How does a small protein grip a surface where oily side chains and charged groups lie side by side? Covering the oily ones frees them from water, but covering a charge is costly unless it gets a polar partner in return. That is the problem posed by this site on a transmembrane protein from Nitrospina.

The target sequence: MLRHGLFKLFICSLLAVWPVFLHKTPNAYSEEAVPREYLLKTSIILKFFEFIQWPEEKMIHNSEPQFVLCVVGSNPFGSLFDLAQKEGVFRNKLIVKIFSSGSHLDSCHMVYIGKSEDNNLEEMLHRTKGMPILFIGDTPGFSRRGVGINFVILNNKIRFKINRSAVEDRNIKISSELLNLAILVDE

The starting design, a helical minibinder of 90 residues: MVKELFREFLERNYSIFEHMFLFMINLKQFGIPFDPDDLKLLFMLQLYSRLRKFAKKHGLNEEEVRELYKLLDEMFDKEFEEFEEYEKNR

Modelled complex:
Amino acid sequence: MLRHGLFKLFICSLLAVWPVFLHKTPNAYSEEAVPREYLLKTSIILKFFEFIQWPEEKMIHNSEPQFVLCVVGSNPFGSLFDLAQKEGVFRNKLIVKIFSSGSHLDSCHMVYIGKSEDNNLEEMLHRTKGMPILFIGDTPGFSRRGVGINFVILNNKIRFKINRSAVEDRNIKISSELLNLAILVDE
Amino acid sequence: MVKELFREFLERNYSIFEHMFLFMINLKQFGIPFDPDDLKLLFMLQLYSRLRKFAKKHGLNEEEVRELYKLLDEMFDKEFEEFEEYEKNR
Repeated sequence: MLRHGLFKLFICSLLAVWPVFLHKTPNAYSEEAVPREYLLKTSIILKFFEFIQWPEEKMIHNSEPQFVLCVVGSNPFGSLFDLAQKEGVFRNKLIVKIFSSGSHLDSCHMVYIGKSEDNNLEEMLHRTKGMPILFIGDTPGFSRRGVGINFVILNNKIRFKINRSAVEDRNIKISSELLNLAILVDE
Repeated sequence: MVKELFREFLERNYSIFEHMFLFMINLKQFGIPFDPDDLKLLFMLQLYSRLRKFAKKHGLNEEEVRELYKLLDEMFDKEFEEFEEYEKNR
């Protein structure tokens, strides 16, 4: 039988996005409503950092890990990543960079590729070939085109595909636990 | 056998399951729409994160780690099915 009195601890411990949702601030830069889908994707992406290993030369100079998340092109997340860090849901230091184009990505650990970059995808992947950058998207077909992790909607449920060779070719390791939850792309 | 370690993990983290199901119950009570299967994915990632830290702290080898994750998957799927059945019959 579940204890009713644990609700407060429950909020703090479960999801990166749910504290953001419950705290709704008037100056949260939400001139447009962020769909529930992207609240969930924000939480999932922040968890990916715990299951992925970058090369040591990509790591932070001080004793505390520092991760750089870059968003290129259309940004369906709005300020959700900044808000999640501000609320303390992501415990490592997270730097969020917003780019209109795919230049200057060498500092990024992860790059979310917006739908607007569909025509620029292959150039961006070629220009960054061999750099230890994990590319993430949610545009149909991106995983077969070399994006490491691509969200999909299957039967109205959020799932993600992993292109193992695309990730491993960039000297990034994905834990077996994350692979177990994914739809694996053979290509 | 890693079953004793899994029991210790559950005892140290049993509140996570309680928190997950209370959260889903409260969302339903307040009329907030959610798809339970989307939350299942987030809950599994959270549990995997905690089990990974537990395994590292205990210095477990790859085979022991794989068995712990298998036990976690089996138990969580069972608990989640029971929760969904409970919610259907409320």

All structures and binding effects described here come from computer prediction, and none is measured at the bench.

At the start, the binder's second helix makes most of the contacts, lying against target L40, I44, F51, F160 and L181, with the target's charged K47, E50, K157 and E177 alongside. The first helix meets a hydrophobic stretch near the target's N-terminus. Each step mutates the reference, meaning the best design so far, and is judged against it.

What happens when the binder takes F23G and L42V together? F23, in the first helix, rests on target L15 and W18, while L42, in the second, touches target L15, S43 and I44. The pair is computed to be about neutral and is not kept. The variant cannot be placed reliably on the target, so no contacts explain why losing this much nonpolar surface costs so little.

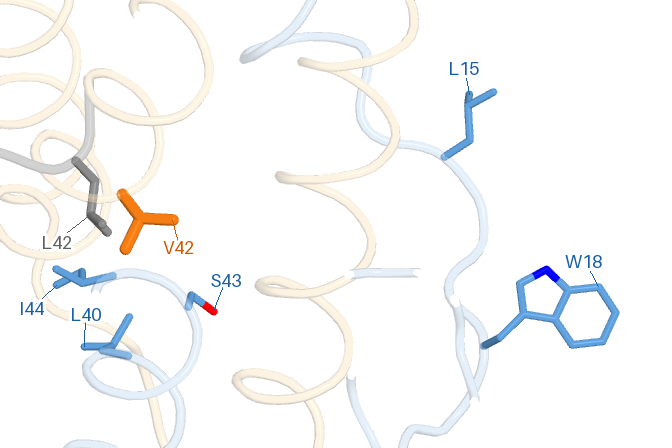
L42V is shown with the old side chain in gray, the new one in orange, and target L15, W18, L40, S43 and I44 in blue. In every panel, a dashed line is a polar contact in that particular model; the text follows the consensus of the predictions, so the two can differ.

How does the second helix respond to L39V with R52E? Binder L39 lies against target W18, and binder R52 forms a salt bridge with target E177. This step is predicted to weaken binding, and the reference stays. The new contacts are uncertain. Glutamate may repel target E177, and valine may fall short of the tryptophan, but the step cannot separate these effects.

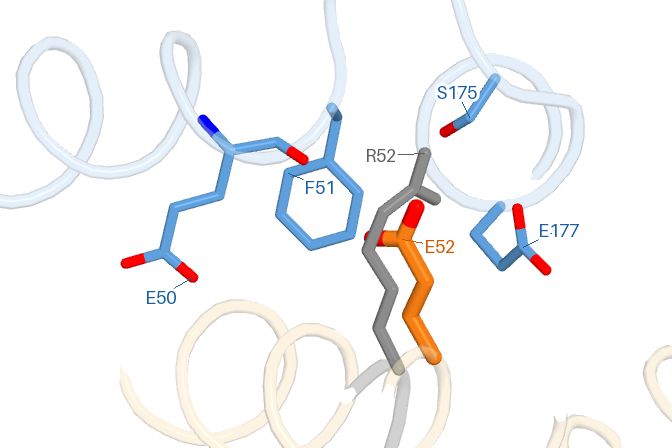
R52E is shown with target E50, F51, S175 and E177.

What if F23E puts a charge in place of the binder ring that touches target L15 and W18? Predicted binding hardly changes, and the mutation is dropped. No dependable pose emerges, but the tolerance of both glycine and glutamate suggests that the starting design relies little on this ring.

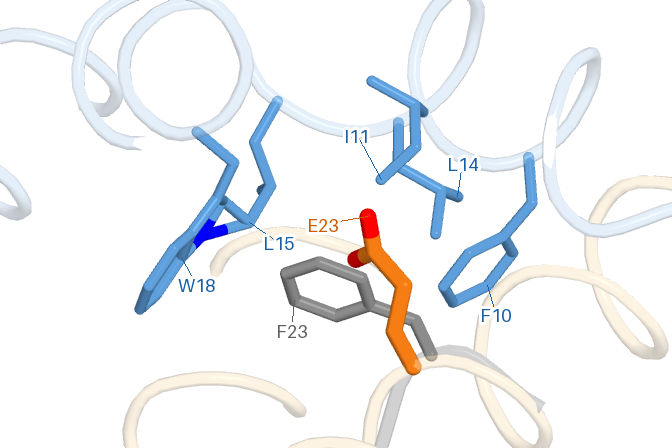
F23E, laid onto the earlier design's pose, is shown near target F10, L14, L15 and W18.

Do two conservative mutations in the first helix, E18D and I25L, make a difference? Binder E18 only grazes target L2 and F10, and binder I25 has no consistent partner. The computed result is roughly a tie, so neither is kept. The variant's placement is unclear, though mild changes at the rim of an interface would plausibly matter little.

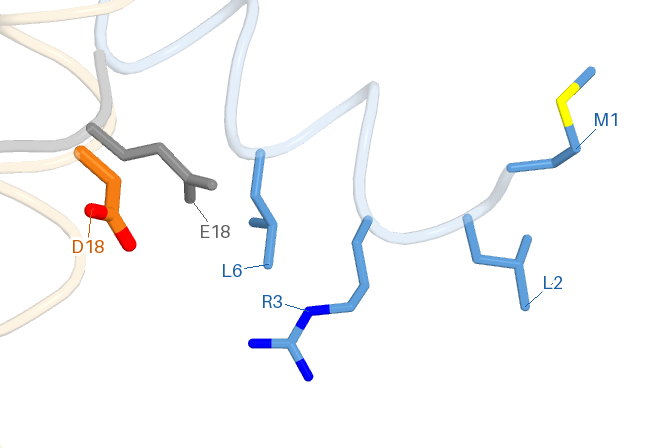
E18D is shown with target M1, L2, R3 and L6.

What comes of M44T, which shortens a second-helix side chain resting on target L181? It is computed to be favorable, and this design becomes the reference. Threonine still touches target L181, while the binder shifts, parting its H19 from target L14 and its F23 from target L15. A compact residue may let the second helix settle better, although the contacts alone do not explain the gain.

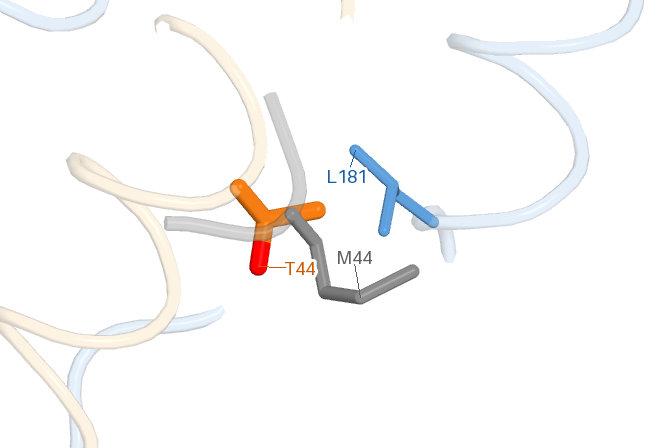
M44T is shown beside target L181.

In this pose, binder H19 touches target L9 and F10 and hydrogen-bonds to the backbone of the latter, so what does H19N do? It leaves predicted binding about level and is not carried forward. Asparagine holds no lasting contact, but the binder moves, bringing its F34 against target R36 and its E79 into a salt bridge with target R3. These gains may offset the loss on the first helix.

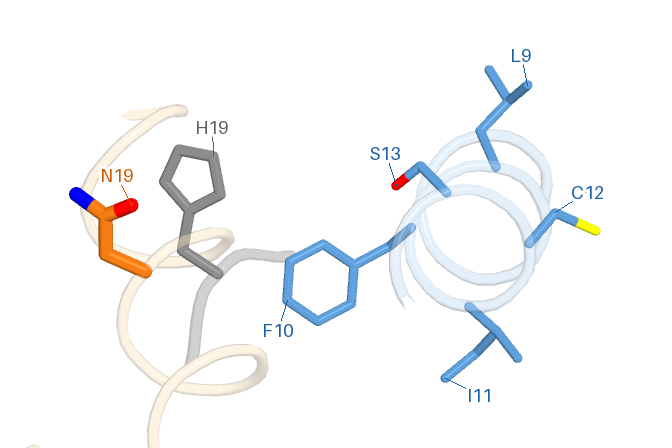
H19N is shown with target L9, F10, I11, C12 and S13.

What is the effect of L45N, in the middle of the second helix? The leucine sits among target I44, K47, F51 and L181. The mutation is predicted to weaken binding greatly and is discarded. The variant has no trustworthy pose. Asparagine is close to leucine in size, but its amide would probably give up water here without finding good hydrogen bonds in exchange.

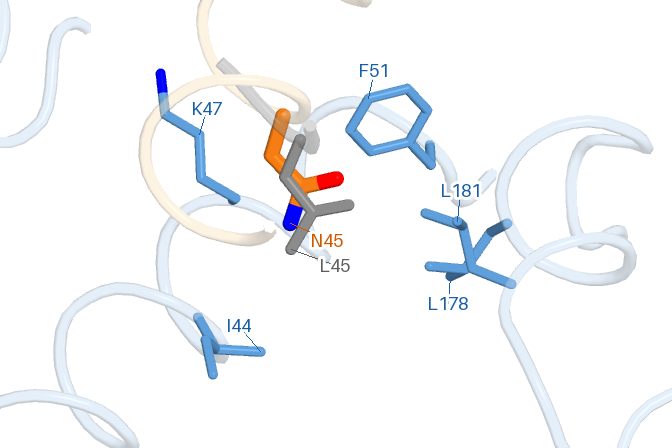
L45N, laid onto the earlier design's pose, is shown among target I44, K47, F51, L178 and L181.

How does T44F fare, with an aromatic ring replacing the binder threonine next to target L181? It is computed to be strongly unfavorable, so threonine remains. The ring's contacts cannot be assigned with confidence. With threonine ahead of both methionine and phenylalanine, the likely lesson is that this position has limited room, even though it faces a hydrophobic residue.

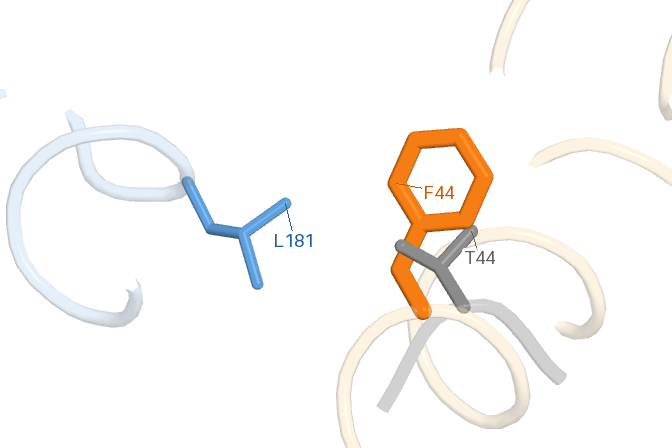
T44F is shown beside target L181.

And what about D38Y, near the start of the second helix? The aspartate touches target L40, K157 and I158 and hydrogen-bonds to the backbone of that isoleucine. Binding is predicted to weaken sharply, and the aspartate is retained. No clear pose is found for tyrosine. A short carboxylate suits an exposed backbone NH on a strand, and a bulky ring probably cannot reproduce that geometry.

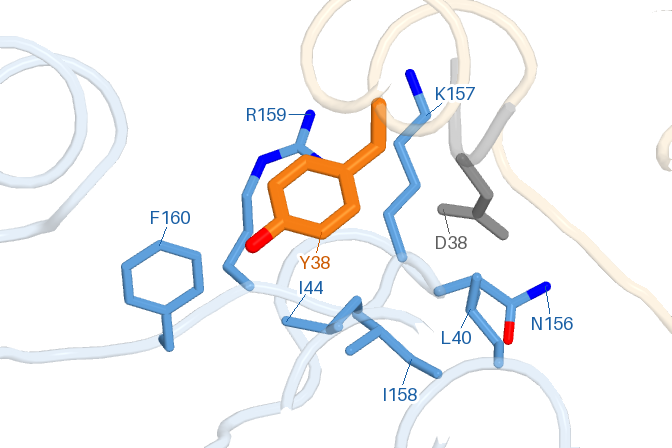
D38Y is shown with target L40, K157, I158 and F160.

What happens with L45V, which offers target I44, K47, F51 and L181 a smaller hydrophobic residue in place of the binder's leucine? The step is computed to be highly unfavorable and is set aside. Valine's contacts are unresolved, but it has less reach and is less suited to a helix. Taken with asparagine, it suggests that this position needs leucine's shape as well as its oiliness.

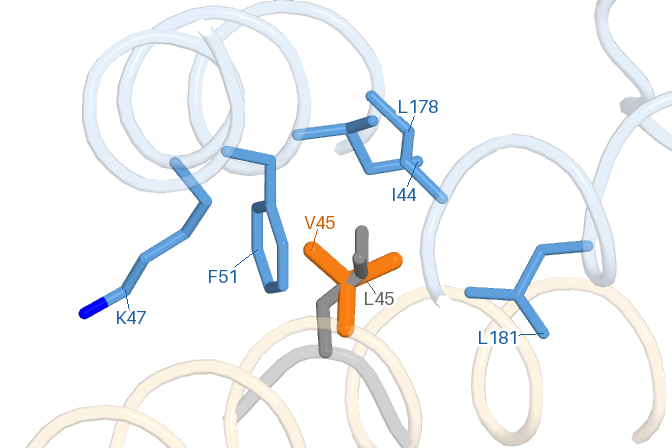
L45V is shown among target I44, K47, F51, L178 and L181.

Next door, binder Q46 touches target K47 and hydrogen-bonds to it, so what follows from Q46E? The mutation is predicted to strengthen binding and joins M44T in the reference. Glutamate forms a salt bridge with the lysine, and the pose adjusts so that binder I32 meets target L22 and binder L39 and L42 meet target W18. The likely advantage is a complementary charge added with almost no change in shape.

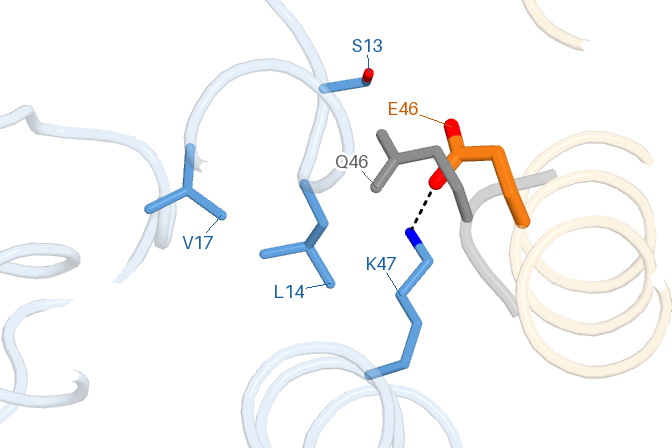
Q46E is shown with target S13, L14, V17 and K47.

What does L42V do alone, now that this binder leucine touches target W18, L40, S43 and I44? Its computed effect is close to neutral, and the reference is unchanged. Valine touches target L15 and I44, while binder L45 loses contact with target F51. Position 42 seems more forgiving than position 45, perhaps because a shorter side chain can find another hydrophobic neighbor.

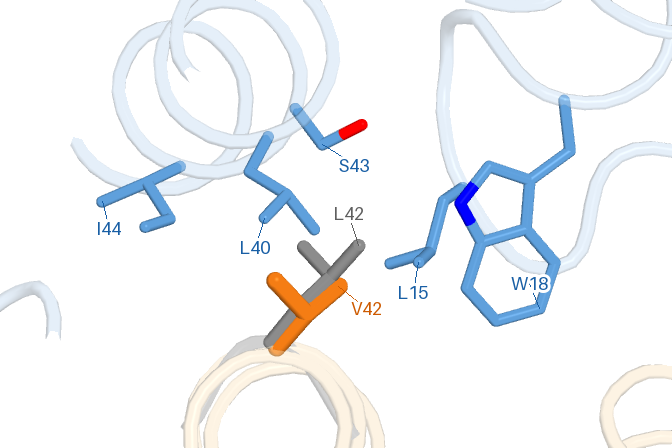
L42V is shown with target L15, W18, L40, S43 and I44.

How does the binder take L39S, a small polar residue in place of the leucine lying on target W18? This is predicted to weaken binding by a wide margin, so leucine stays. Serine only brushes target R36. In the shifted pose, binder D38 gains a salt bridge with that arginine, but binder H19, P33 and L42 lose their packing against target F10, R36 and L40, respectively. Nonpolar cover for the tryptophan probably helps seat the helix, which also fits the earlier step containing L39V.

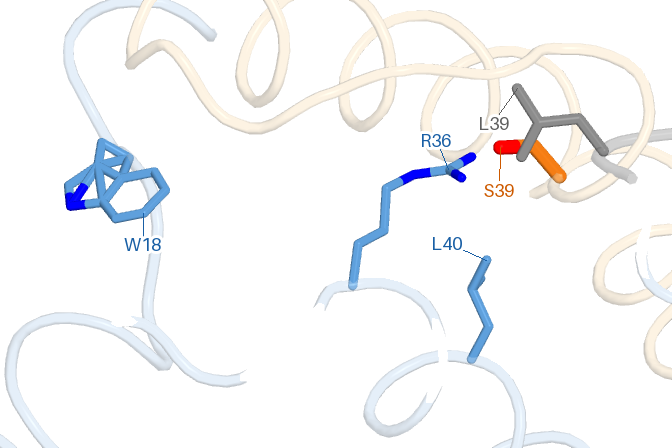
L39S is shown with target W18, R36 and L40.

What does P33E bring to the loop before the second helix? The proline rests against target R36 and hydrogen-bonds to it through the binder's backbone. The mutation is computed to be favorable and enters the reference. The backbone bond survives and binder F34 gains contact with target L40, while binder H19 and L42 lose their packing on target F10 and L40, respectively. No salt bridge to the arginine appears, so the benefit may come from a freer loop or from longer-range attraction.

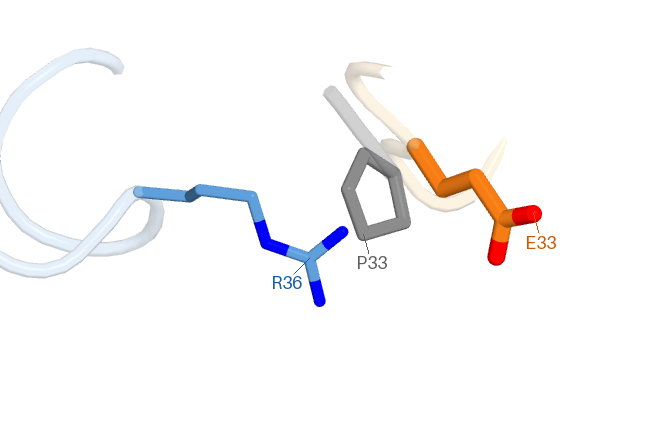
P33E is shown beside target R36.

What results from combining D35N in that loop with Y69F in the third helix? Binder D35 forms a salt bridge with target K157, and binder Y69 lies against target E177. Together the mutations are predicted to strengthen binding, and both are kept. Asparagine trades the salt bridge for a hydrogen bond to the backbone of target N156, and phenylalanine still touches target E177. Binder H19, F23 and R52 gain contacts with target F10, F7 and F51, respectively. The new hydrogen bond may position the loop better, but neither mutation can be credited alone.

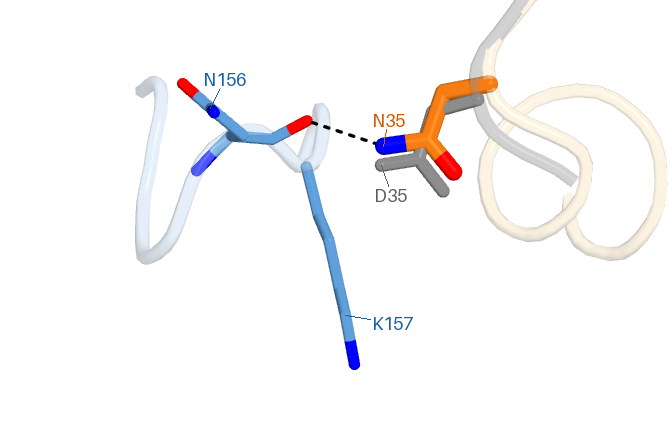
D35N is shown with target N156 and K157.

This design, carrying P33E, D35N, M44T, Q46E and Y69F, is the best overall. It is predicted to bind far better than the starting design, and its interface is modelled with confidence.

The final sequence: MVKELFREFLERNYSIFEHMFLFMINLKQFGIEFNPDDLKLLFTLELYSRLRKFAKKHGLNEEEVRELFKLLDEMFDKEFEEFEEYEKNR

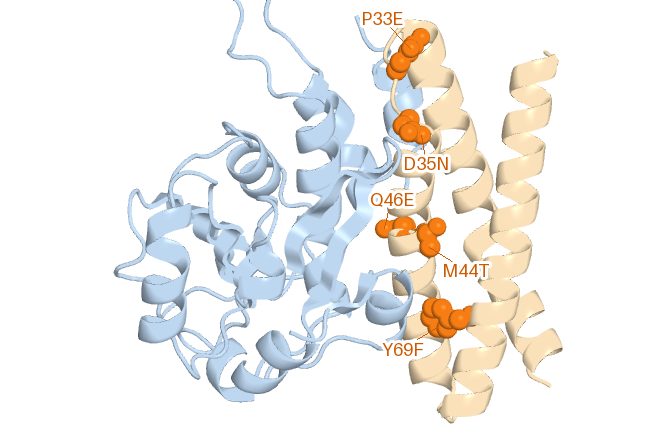
The whole final complex is shown with the target in pale blue, the binder in pale orange, and the side chains that differ from the start as orange spheres.

What, then, does this target want? The predictions favor an interface carried by the binder's second helix, with leucine at 45 among target I44, F51 and L181, leucine at 39 against target W18, and a compact threonine at 44. Around this core they favor well-matched polar groups: aspartate at 38 for the backbone of target I158 and glutamate at 46 for target K47. Binder R52 pairs with target E177, though its own contribution is not isolated. Beyond that helix, they prefer glutamate to proline at binder position 33, and asparagine at 35 together with phenylalanine at 69.

Binder positions 19, 23 and 42 appear more tolerant in the designs where they are varied. The changes the predictions argue against are an aromatic ring at 38 or 44, a shorter or polar residue at 45, and a small polar one at 39.